Scientist: The target is a peptidase from Campylobacterales, possibly just one domain of it: MNENIITLEYVDVFDNDKQKNISFSKDLVNHNCIKSLFALLVDGESMQPLIKDKSVVIADLSKKQLEDDSIYIIYFENKMWIKKAKFSNDEFNFISINDNFKHLVYKQKDVHVVAKVVLTFTKL

The starting design is a 93-residue minibinder: SISLEELVDRLKAFLDGLSKEEVEKYIKKLFNSPKVKALGVSPQILKIFADTLRNQKKMSRARFQQHLAAIFGDDLETFEKILDILIEIKDNN

Here is the predicted structure of the unmutated complex.
């Protein structure tokens, strides 16, 4: 048992929805968010480009105030999506991380903000 | 304090054996409940919650729990209060 290790559960949708664990050092995150962390396995059908399919993202459920250029998990159309928040014209919108999909813009009022992404883990 | 897993178990027990028509009836009563209005829960959250209830048979328990975590985040108190109201609605019918 190592007190400097965080262990989170996530659902592996590619392995019959089994609960899986991911563990990492508390040094990788701000200590005041540890109890609010949420892990999500990226499913290519539900995620926008730039975060590789089957990556695990770690997000802070307590961080719902939007920050320009920060990345968030948002919920709409019965799915979770990963988008970048952009502030312009006195409002926040959500855009794809990949510039080729910039035309897919979603207004803050049309989505439910779930959490701010703080880490990603990608298998090579 | 109550865990997300316990709340999900209670919600699955509430939904067990209900027809599609019964689920729709209870959702409608939830939306019209003065107690729900008093909680101040946004209409968007209630709509997303209702859609999740409608779709629960199409997903595993683990995925159902993941959706509810995304909806309520760390506000499990609100989830518990909504669930209590929903159970009360069923018990009074």
């Amino acid at each position: 048992m190592n007190e400097n290790i965080i262990t989170l559960e996530y659902v592996d949708v590619f392995d019959n929805d089994k609960q899986k664990n991911i563990s990492f050092s508390k040094d990788l995150v701000n200590h005041n968010c540890i109890k609010s962390l949420f892990a999500l396995l990226v499913d290519g059908e539900s995620m926008q480009p730039l975060i590789k399919d089957k990556s695990v993202v770690i997000a802070d459920l307590s961080k719902k105030q939007l920050e320009d250029d920060s990345i968030y998990i948002i919920y709409f159309e019965n799915k979770m999506w990963i988008k970048k928040a952009k502030f312009s014209n006195d409002e926040f919108n959500f855009i794809s991380i990949n510039d080729n999909f910039k035309h897919l813009v979603y207004k803050q009022k049309d989505v439910h903000v779930v959490a701010k992404v703080v880490l990603t883990f990608t298998k090579l | 304090s109550i865990s997300l897993e316990e709340l999900v178990d209670r919600l699955k027990a509430f939904l067990d054996g209900l027809s599609k028509e019964e689920v729709e009836k209870y959702i409608k009563k939830l939306f019209n409940s003065p107690k729900v209005k008093a909680l101040g829960v946004s209409p968007q959250i209630l709509k997303i919650f209702a859609d999740t209830l409608r779709n629960q048979k199409k997903m595993s328990r683990a995925r159902f729990q993941q959706h509810l975590a995304a909806i309520f985040g760390d506000d499990l108190e609100t989830f518990e209060k909504i669930l209590d109201i929903l159970i009360e609605i069923k018990d009074n019918n």

What does the site look like?

Colleague: The target offers a largely nonpolar patch of Val11, Phe38, Tyr75, Met80 and Val114, with polar Glu9, Asp17, Asn78 and His112 nearby. The binder meets it mainly through helix 4, including Gln44, Ile45 and Ile48, and helix 5, including Arg63, Gln66, His67 and Ala70. All the structures and binding changes here are computed, not measured.

Scientist: Call the best design so far the reference. Does T52V/S60T make a stronger or a weaker binder than the start?

Colleague: A stronger one, by prediction, so it becomes the reference. Binder Thr60 keeps serine's hydrogen bond to target Asp17, while Val52 grazes target Asn78 as well as Tyr75. Binder Asp74 also gains a hydrogen bond to target Ser36. These small changes don't reveal which substitution helps.

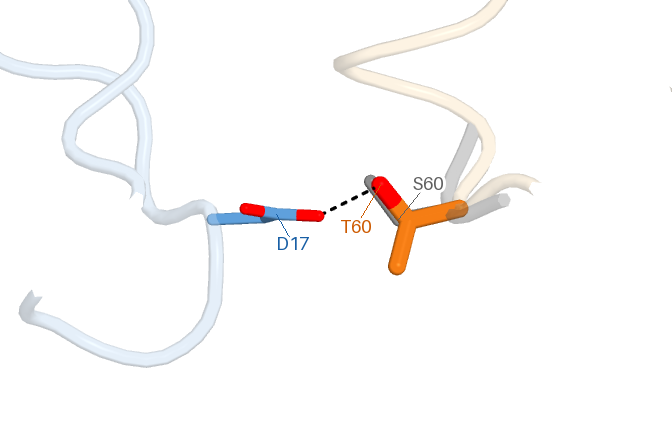
S60T beside target Asp17, with the old side chain gray, the new one orange and target residues blue. These views use one predicted model apiece and draw its polar contacts as dashes; a bond that most other predictions lack is treated as absent in the text.

Scientist: Does binding rise after Q66I/H67L?

Colleague: No, it is predicted to fall sharply. In the reference, binder Gln66 lies against target Val11 and Met80, and His67 hydrogen-bonds to target Tyr75. The variant has no reliable placement. Leucine cannot make that bond, which may contribute.

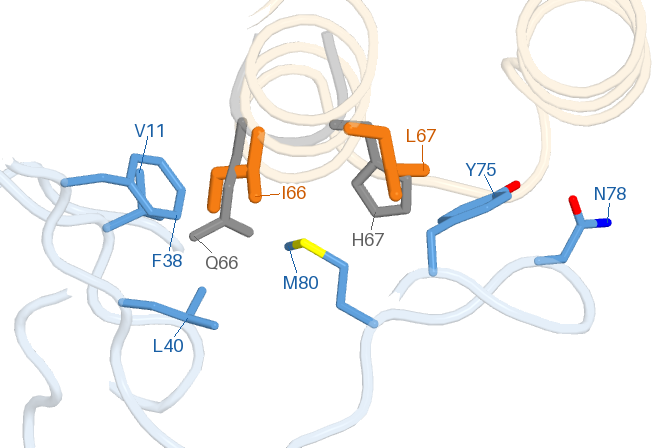
Q66I/H67L near target Val11, Tyr75 and Met80.

Scientist: Would binding suffer with Q44K/I48A/H67N/A70V?

Colleague: Yes, predicted binding suffers badly. Binder Lys44 adds a hydrogen bond to the backbone of target Gln108, but Ala48 loses target His112, Asn67 loses the bond to target Tyr75, and Val70 loses both its Tyr75 contact and its backbone bond to His112. The losses around those two target rings plausibly outweigh the gain.

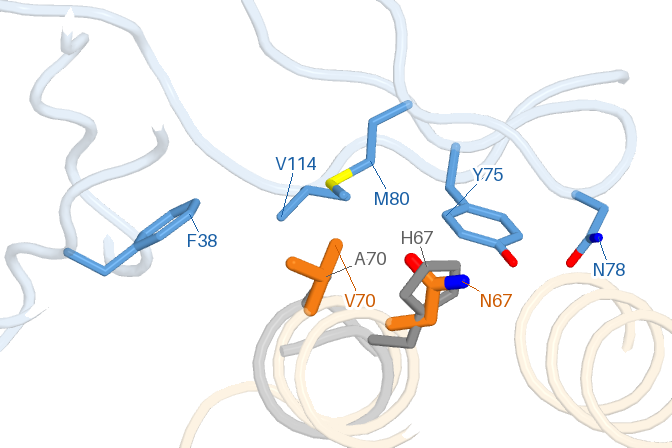
H67N/A70V among target Phe38, Tyr75, Met80 and Val114.

Scientist: Does R63L/Q65F/Q66R/A70L compromise binding relative to the reference?

Colleague: Yes, severely in the prediction, and no convincing complex emerges. Binder Arg63 gives up its salt bridge to target Asp17, and leucine must fit where Ala70 nestles against target Tyr75, Met80 and Val114. Either could hurt, as could the other substitutions.

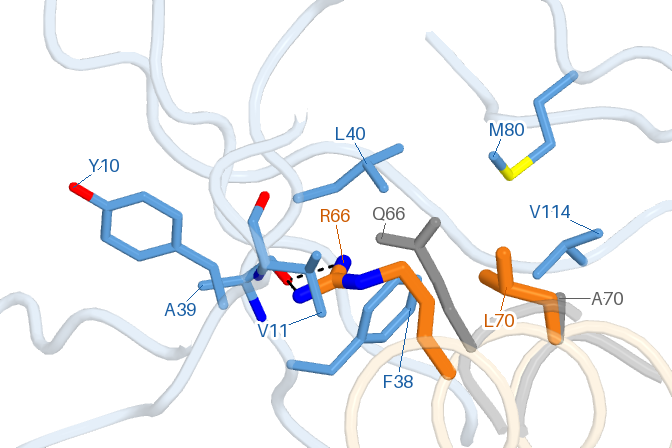
Q66R/A70L near target Val11, Phe38, Met80 and Val114.

Scientist: Is T60H/R63N/H67Y/A70L predicted to be the better binder?

Colleague: No, far worse, with no dependable bound arrangement. It replaces binder Thr60 and Arg63, which both hold target Asp17, along with His67 and Ala70, which both meet target Tyr75. Disturbing both regions at once may be too much.

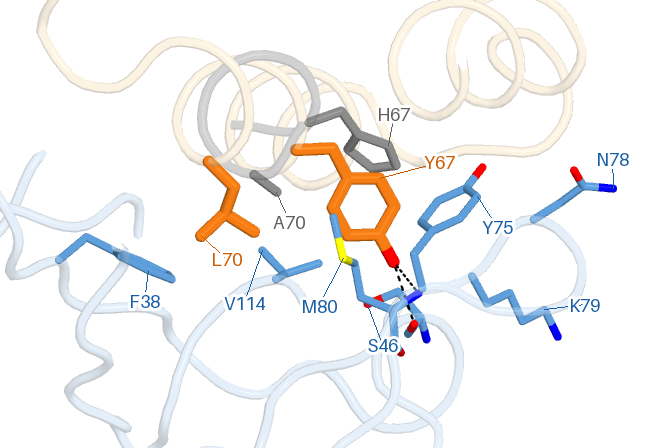
H67Y/A70L near target Tyr75, Asn78, Met80 and Val114.

Scientist: What is the predicted consequence of A70M alone?

Colleague: Probably much weaker engagement. Binder Met70 keeps the backbone bond to target His112 and reaches Phe38, but loses Tyr75. The bond from binder Asp74 to target Ser36 goes too. I infer that a long side chain here keeps helix 5 from seating properly.

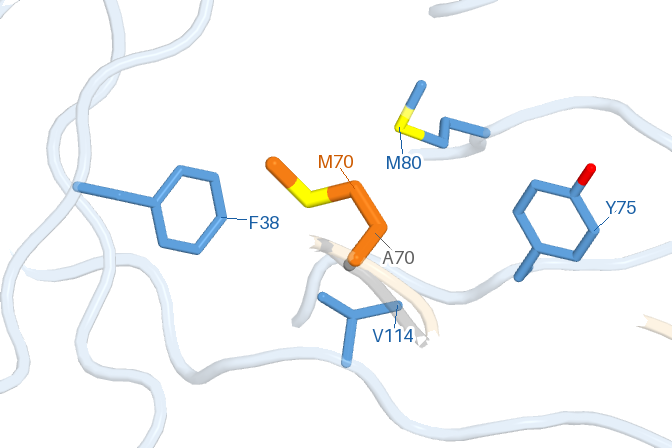
A70M among target Phe38, Tyr75, Met80 and Val114.

Scientist: Which better describes H67W, stronger than the reference or weaker?

Colleague: Far weaker, as modelled, and its position on the target is uncertain. Tryptophan can donate a hydrogen bond, but its larger ring may not fit where binder His67 both touches and bonds to target Tyr75.

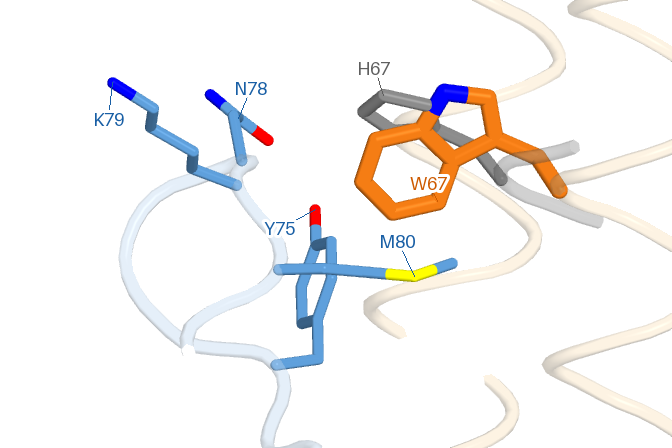
H67W beside target Tyr75, Asn78, Lys79 and Met80.

Scientist: Does binding go up with N55Y/Q65I?

Colleague: No, predicted binding falls. Binder Tyr55 rests against target Asn78, which asparagine only brushes, while Ile65 loses glutamine's faint contact with target Gln19. Binder Asp74 also loses its bond to target Ser36. A fuller contact at one spot need not improve the whole.

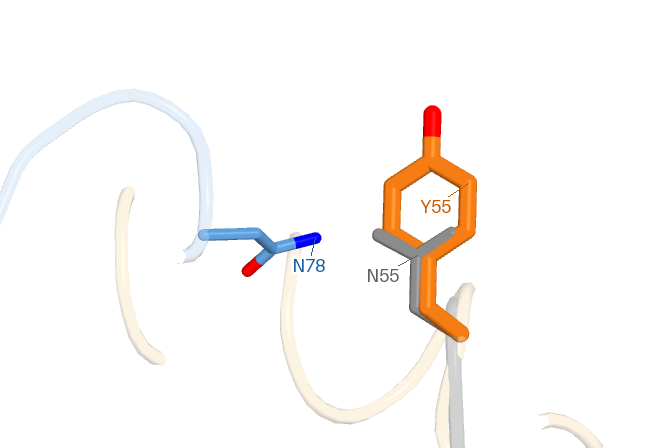
N55Y beside target Asn78.

Scientist: If A70V were made on its own, would binding suffer?

Colleague: Yes, the computed loss is large. Binder Val70 keeps alanine's nonpolar partners and adds target Phe38, yet its backbone bond to target His112 disappears, as does binder Asp74's bond to target Ser36. Even a small branched side chain seems too bulky here.

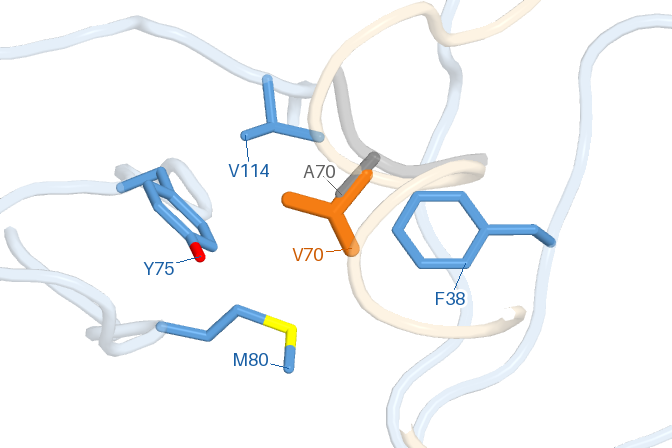
A70V among target Phe38, Tyr75, Met80 and Val114.

Scientist: Does I48S/A62K/R63Y/A70Y compromise binding?

Colleague: Yes, heavily by prediction, leaving no trustworthy placement. The binder gives up Ile48, which leans on target Tyr75 and His112, and Arg63, which pairs with target Asp17. Large residues also replace Ala62, against target Val11, and Ala70. Crowding at 70 would fit the earlier trials, but isn't isolated here.

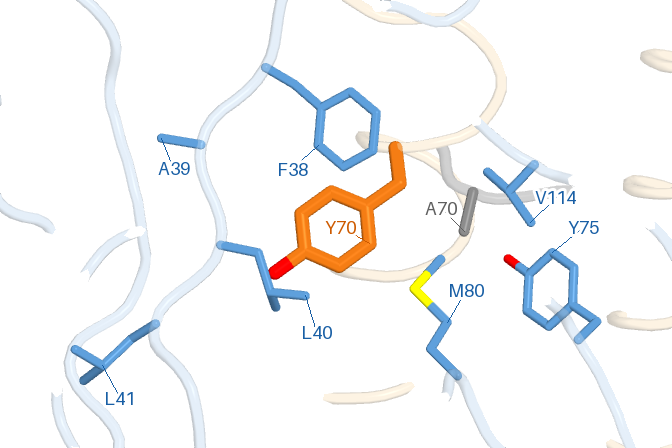
A70Y near target Phe38, Leu40, Tyr75, Met80 and Val114.

Scientist: Is the A69K variant predicted to bind better?

Colleague: Yes, predicted better, and Lys69 joins Val52 and Thr60 in the reference. Binder Ala69 hardly reaches target Phe38, whereas lysine lies against it. Lysine has a long hydrocarbon stem, which can probably cover the ring while its charged tip stays in water.

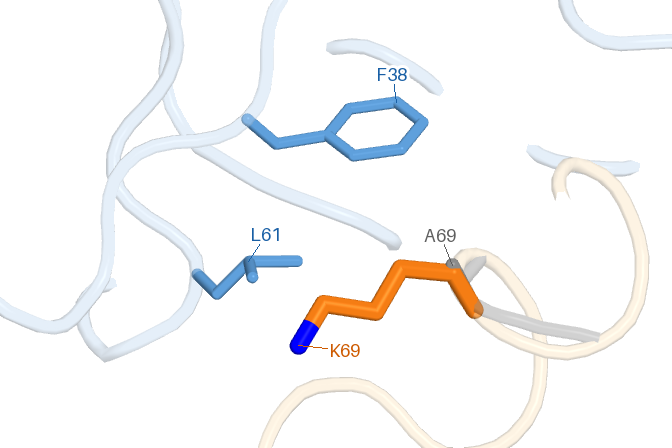
A69K beside target Phe38 and Leu61.

Scientist: What should I45V do to target engagement?

Colleague: Probably nothing, as predicted binding is about the same, and the reference keeps Ile45. The shorter valine retains only a glancing contact with target His112, suggesting that isoleucine's extra reach contributes little.

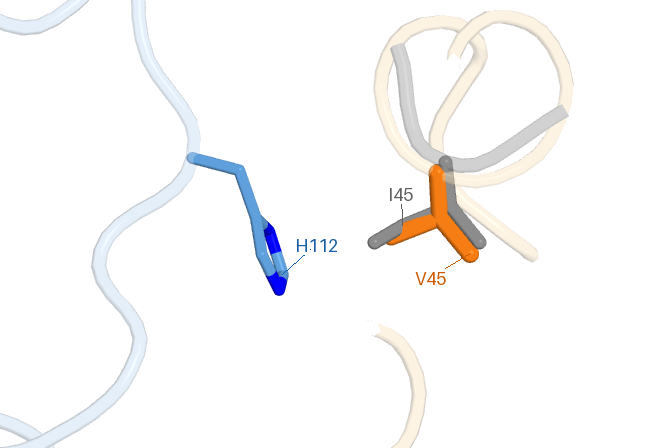
I45V beside target His112.

Scientist: Is D51L/Q66R/A70G/G73E a stronger or a weaker binder?

Colleague: A much weaker one in the prediction, with no clear docking arrangement. In the reference, binder Asp51 and Gly73 only skim target Asn78 and Leu61, respectively, while Gln66 and Ala70 sit on the nonpolar patch. Glycine removes alanine's methyl group and tends to loosen helices, though its share of the loss is unknown.

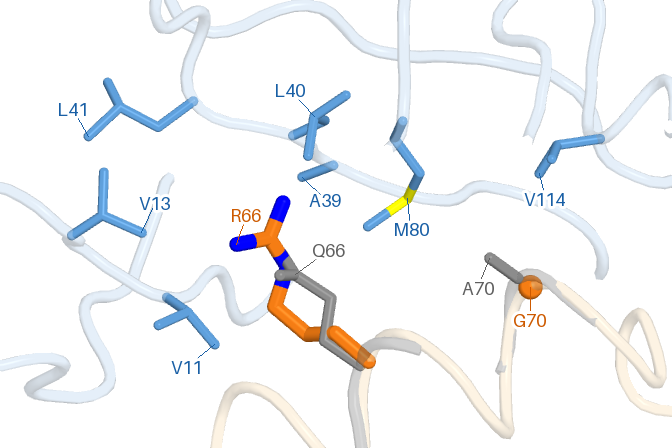
Q66R/A70G laid onto the reference's pose, near target Val11, Leu40, Met80 and Val114.

Scientist: Does binding rise after I48T/N55S/K69R/A70S?

Colleague: No, it is expected to fall. Binder Ser55 gains a hydrogen bond to target Asn78, and Arg69 adds target Leu61. However, Thr48 loses target His112, Ser70 loses target Tyr75, and binder Gln44 drops its bond to the backbone of target Val111. The new contacts apparently don't compensate.

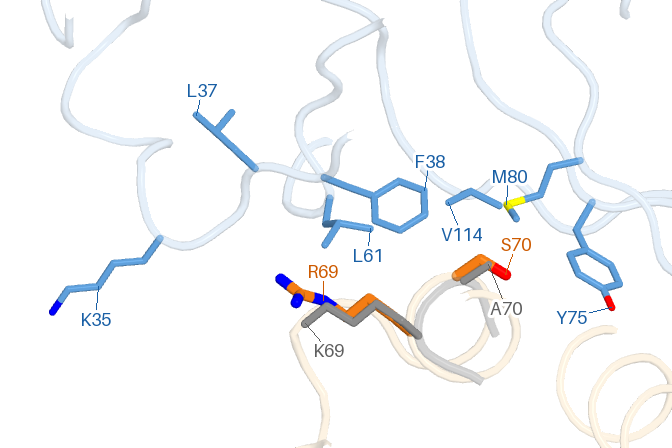
K69R/A70S near target Phe38, Leu61, Tyr75 and Met80.

Scientist: Would Q44I/I48N/Q65K/D74L make binding suffer?

Colleague: No, predicted binding actually improves, and all four enter the reference. Binder Ile44 forgoes glutamine's bonds to the target backbone but stays against target Val111 and His112. Asn48 keeps target Tyr75 while losing His112. Lys65 trades a faint touch on target Gln19 for a salt bridge with Glu9. In the binder loop, Leu74 loses the hydrogen bond to target Ser36 but contacts Ser36, Leu61 and now Ser62. Charge pairing and nonpolar coverage may both help, but no substitution earns the credit alone.

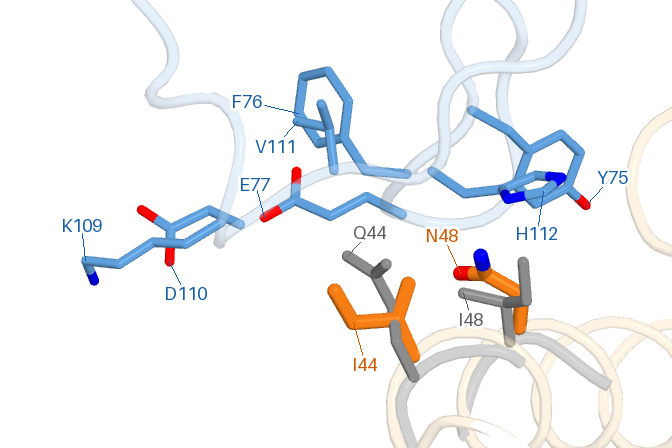
Q44I/I48N near target Tyr75, Lys109, Val111 and His112.

Scientist: Does N48M/T60S/H67D/L74K compromise binding against that reference?

Colleague: Yes, modelled binding weakens. Binder Met48 regains target His112, and Ser60 still bonds to target Asp17. But Asp67 holds only target Tyr75, where histidine now also engages Asn78 and Met80, and Lys74 loses target Ser62. Placing a carboxylate beside the nonpolar patch may be costly too.

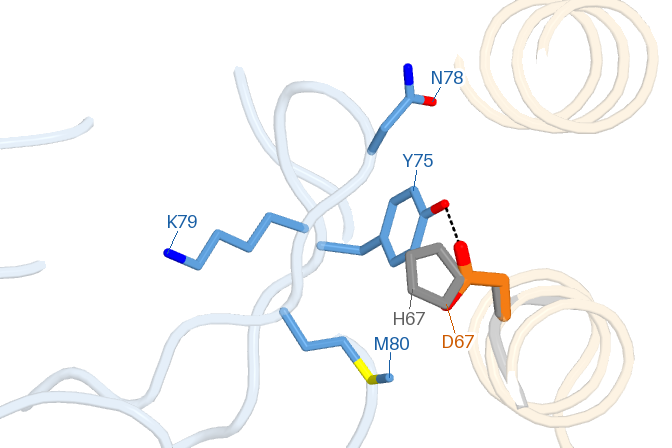
H67D beside target Tyr75, Asn78, Lys79 and Met80.

Scientist: Which design is best overall?

Colleague: The one carrying Q44I/I48N/T52V/S60T/Q65K/A69K/D74L. It is predicted to bind far better than the start, with a confidently modelled interface: SISLEELVDRLKAFLDGLSKEEVEKYIKKLFNSPKVKALGVSPIILKNFADVLRNQKKMTRARFKQHLKAIFGLDLETFEKILDILIEIKDNN

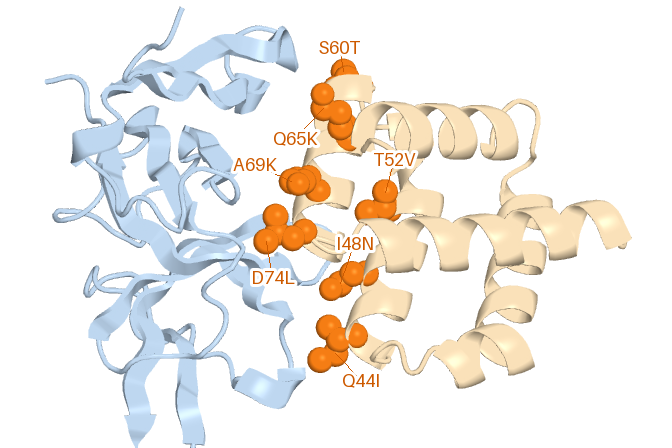
The final complex, with the target pale blue, the binder pale orange and side chains that differ from the start as orange spheres.

Scientist: So what does this target want from a binder?

Colleague: The predictions favor keeping the center of helix 5: a small alanine at binder position 70, against target Tyr75, Met80 and Val114 with its backbone bonded to His112, and histidine at 67, bonded to target Tyr75 and Asn78. Binder Gln66 on target Val11 and Met80, and Arg63 paired with target Asp17, also look worth keeping, though they change only in combinations.

Around that center, they favor binder Lys69 along target Phe38. With less certainty about each, they favor a hydroxyl at 60 for target Asp17, a positive charge at 65 for target Glu9, and nonpolar residues at 44 and 74 for target Val111 and Leu61, respectively. Binder position 45 accepts isoleucine or valine. The clearest things to avoid are added bulk at 70 and tryptophan at 67, and no variant that replaces either residue is predicted to match its reference.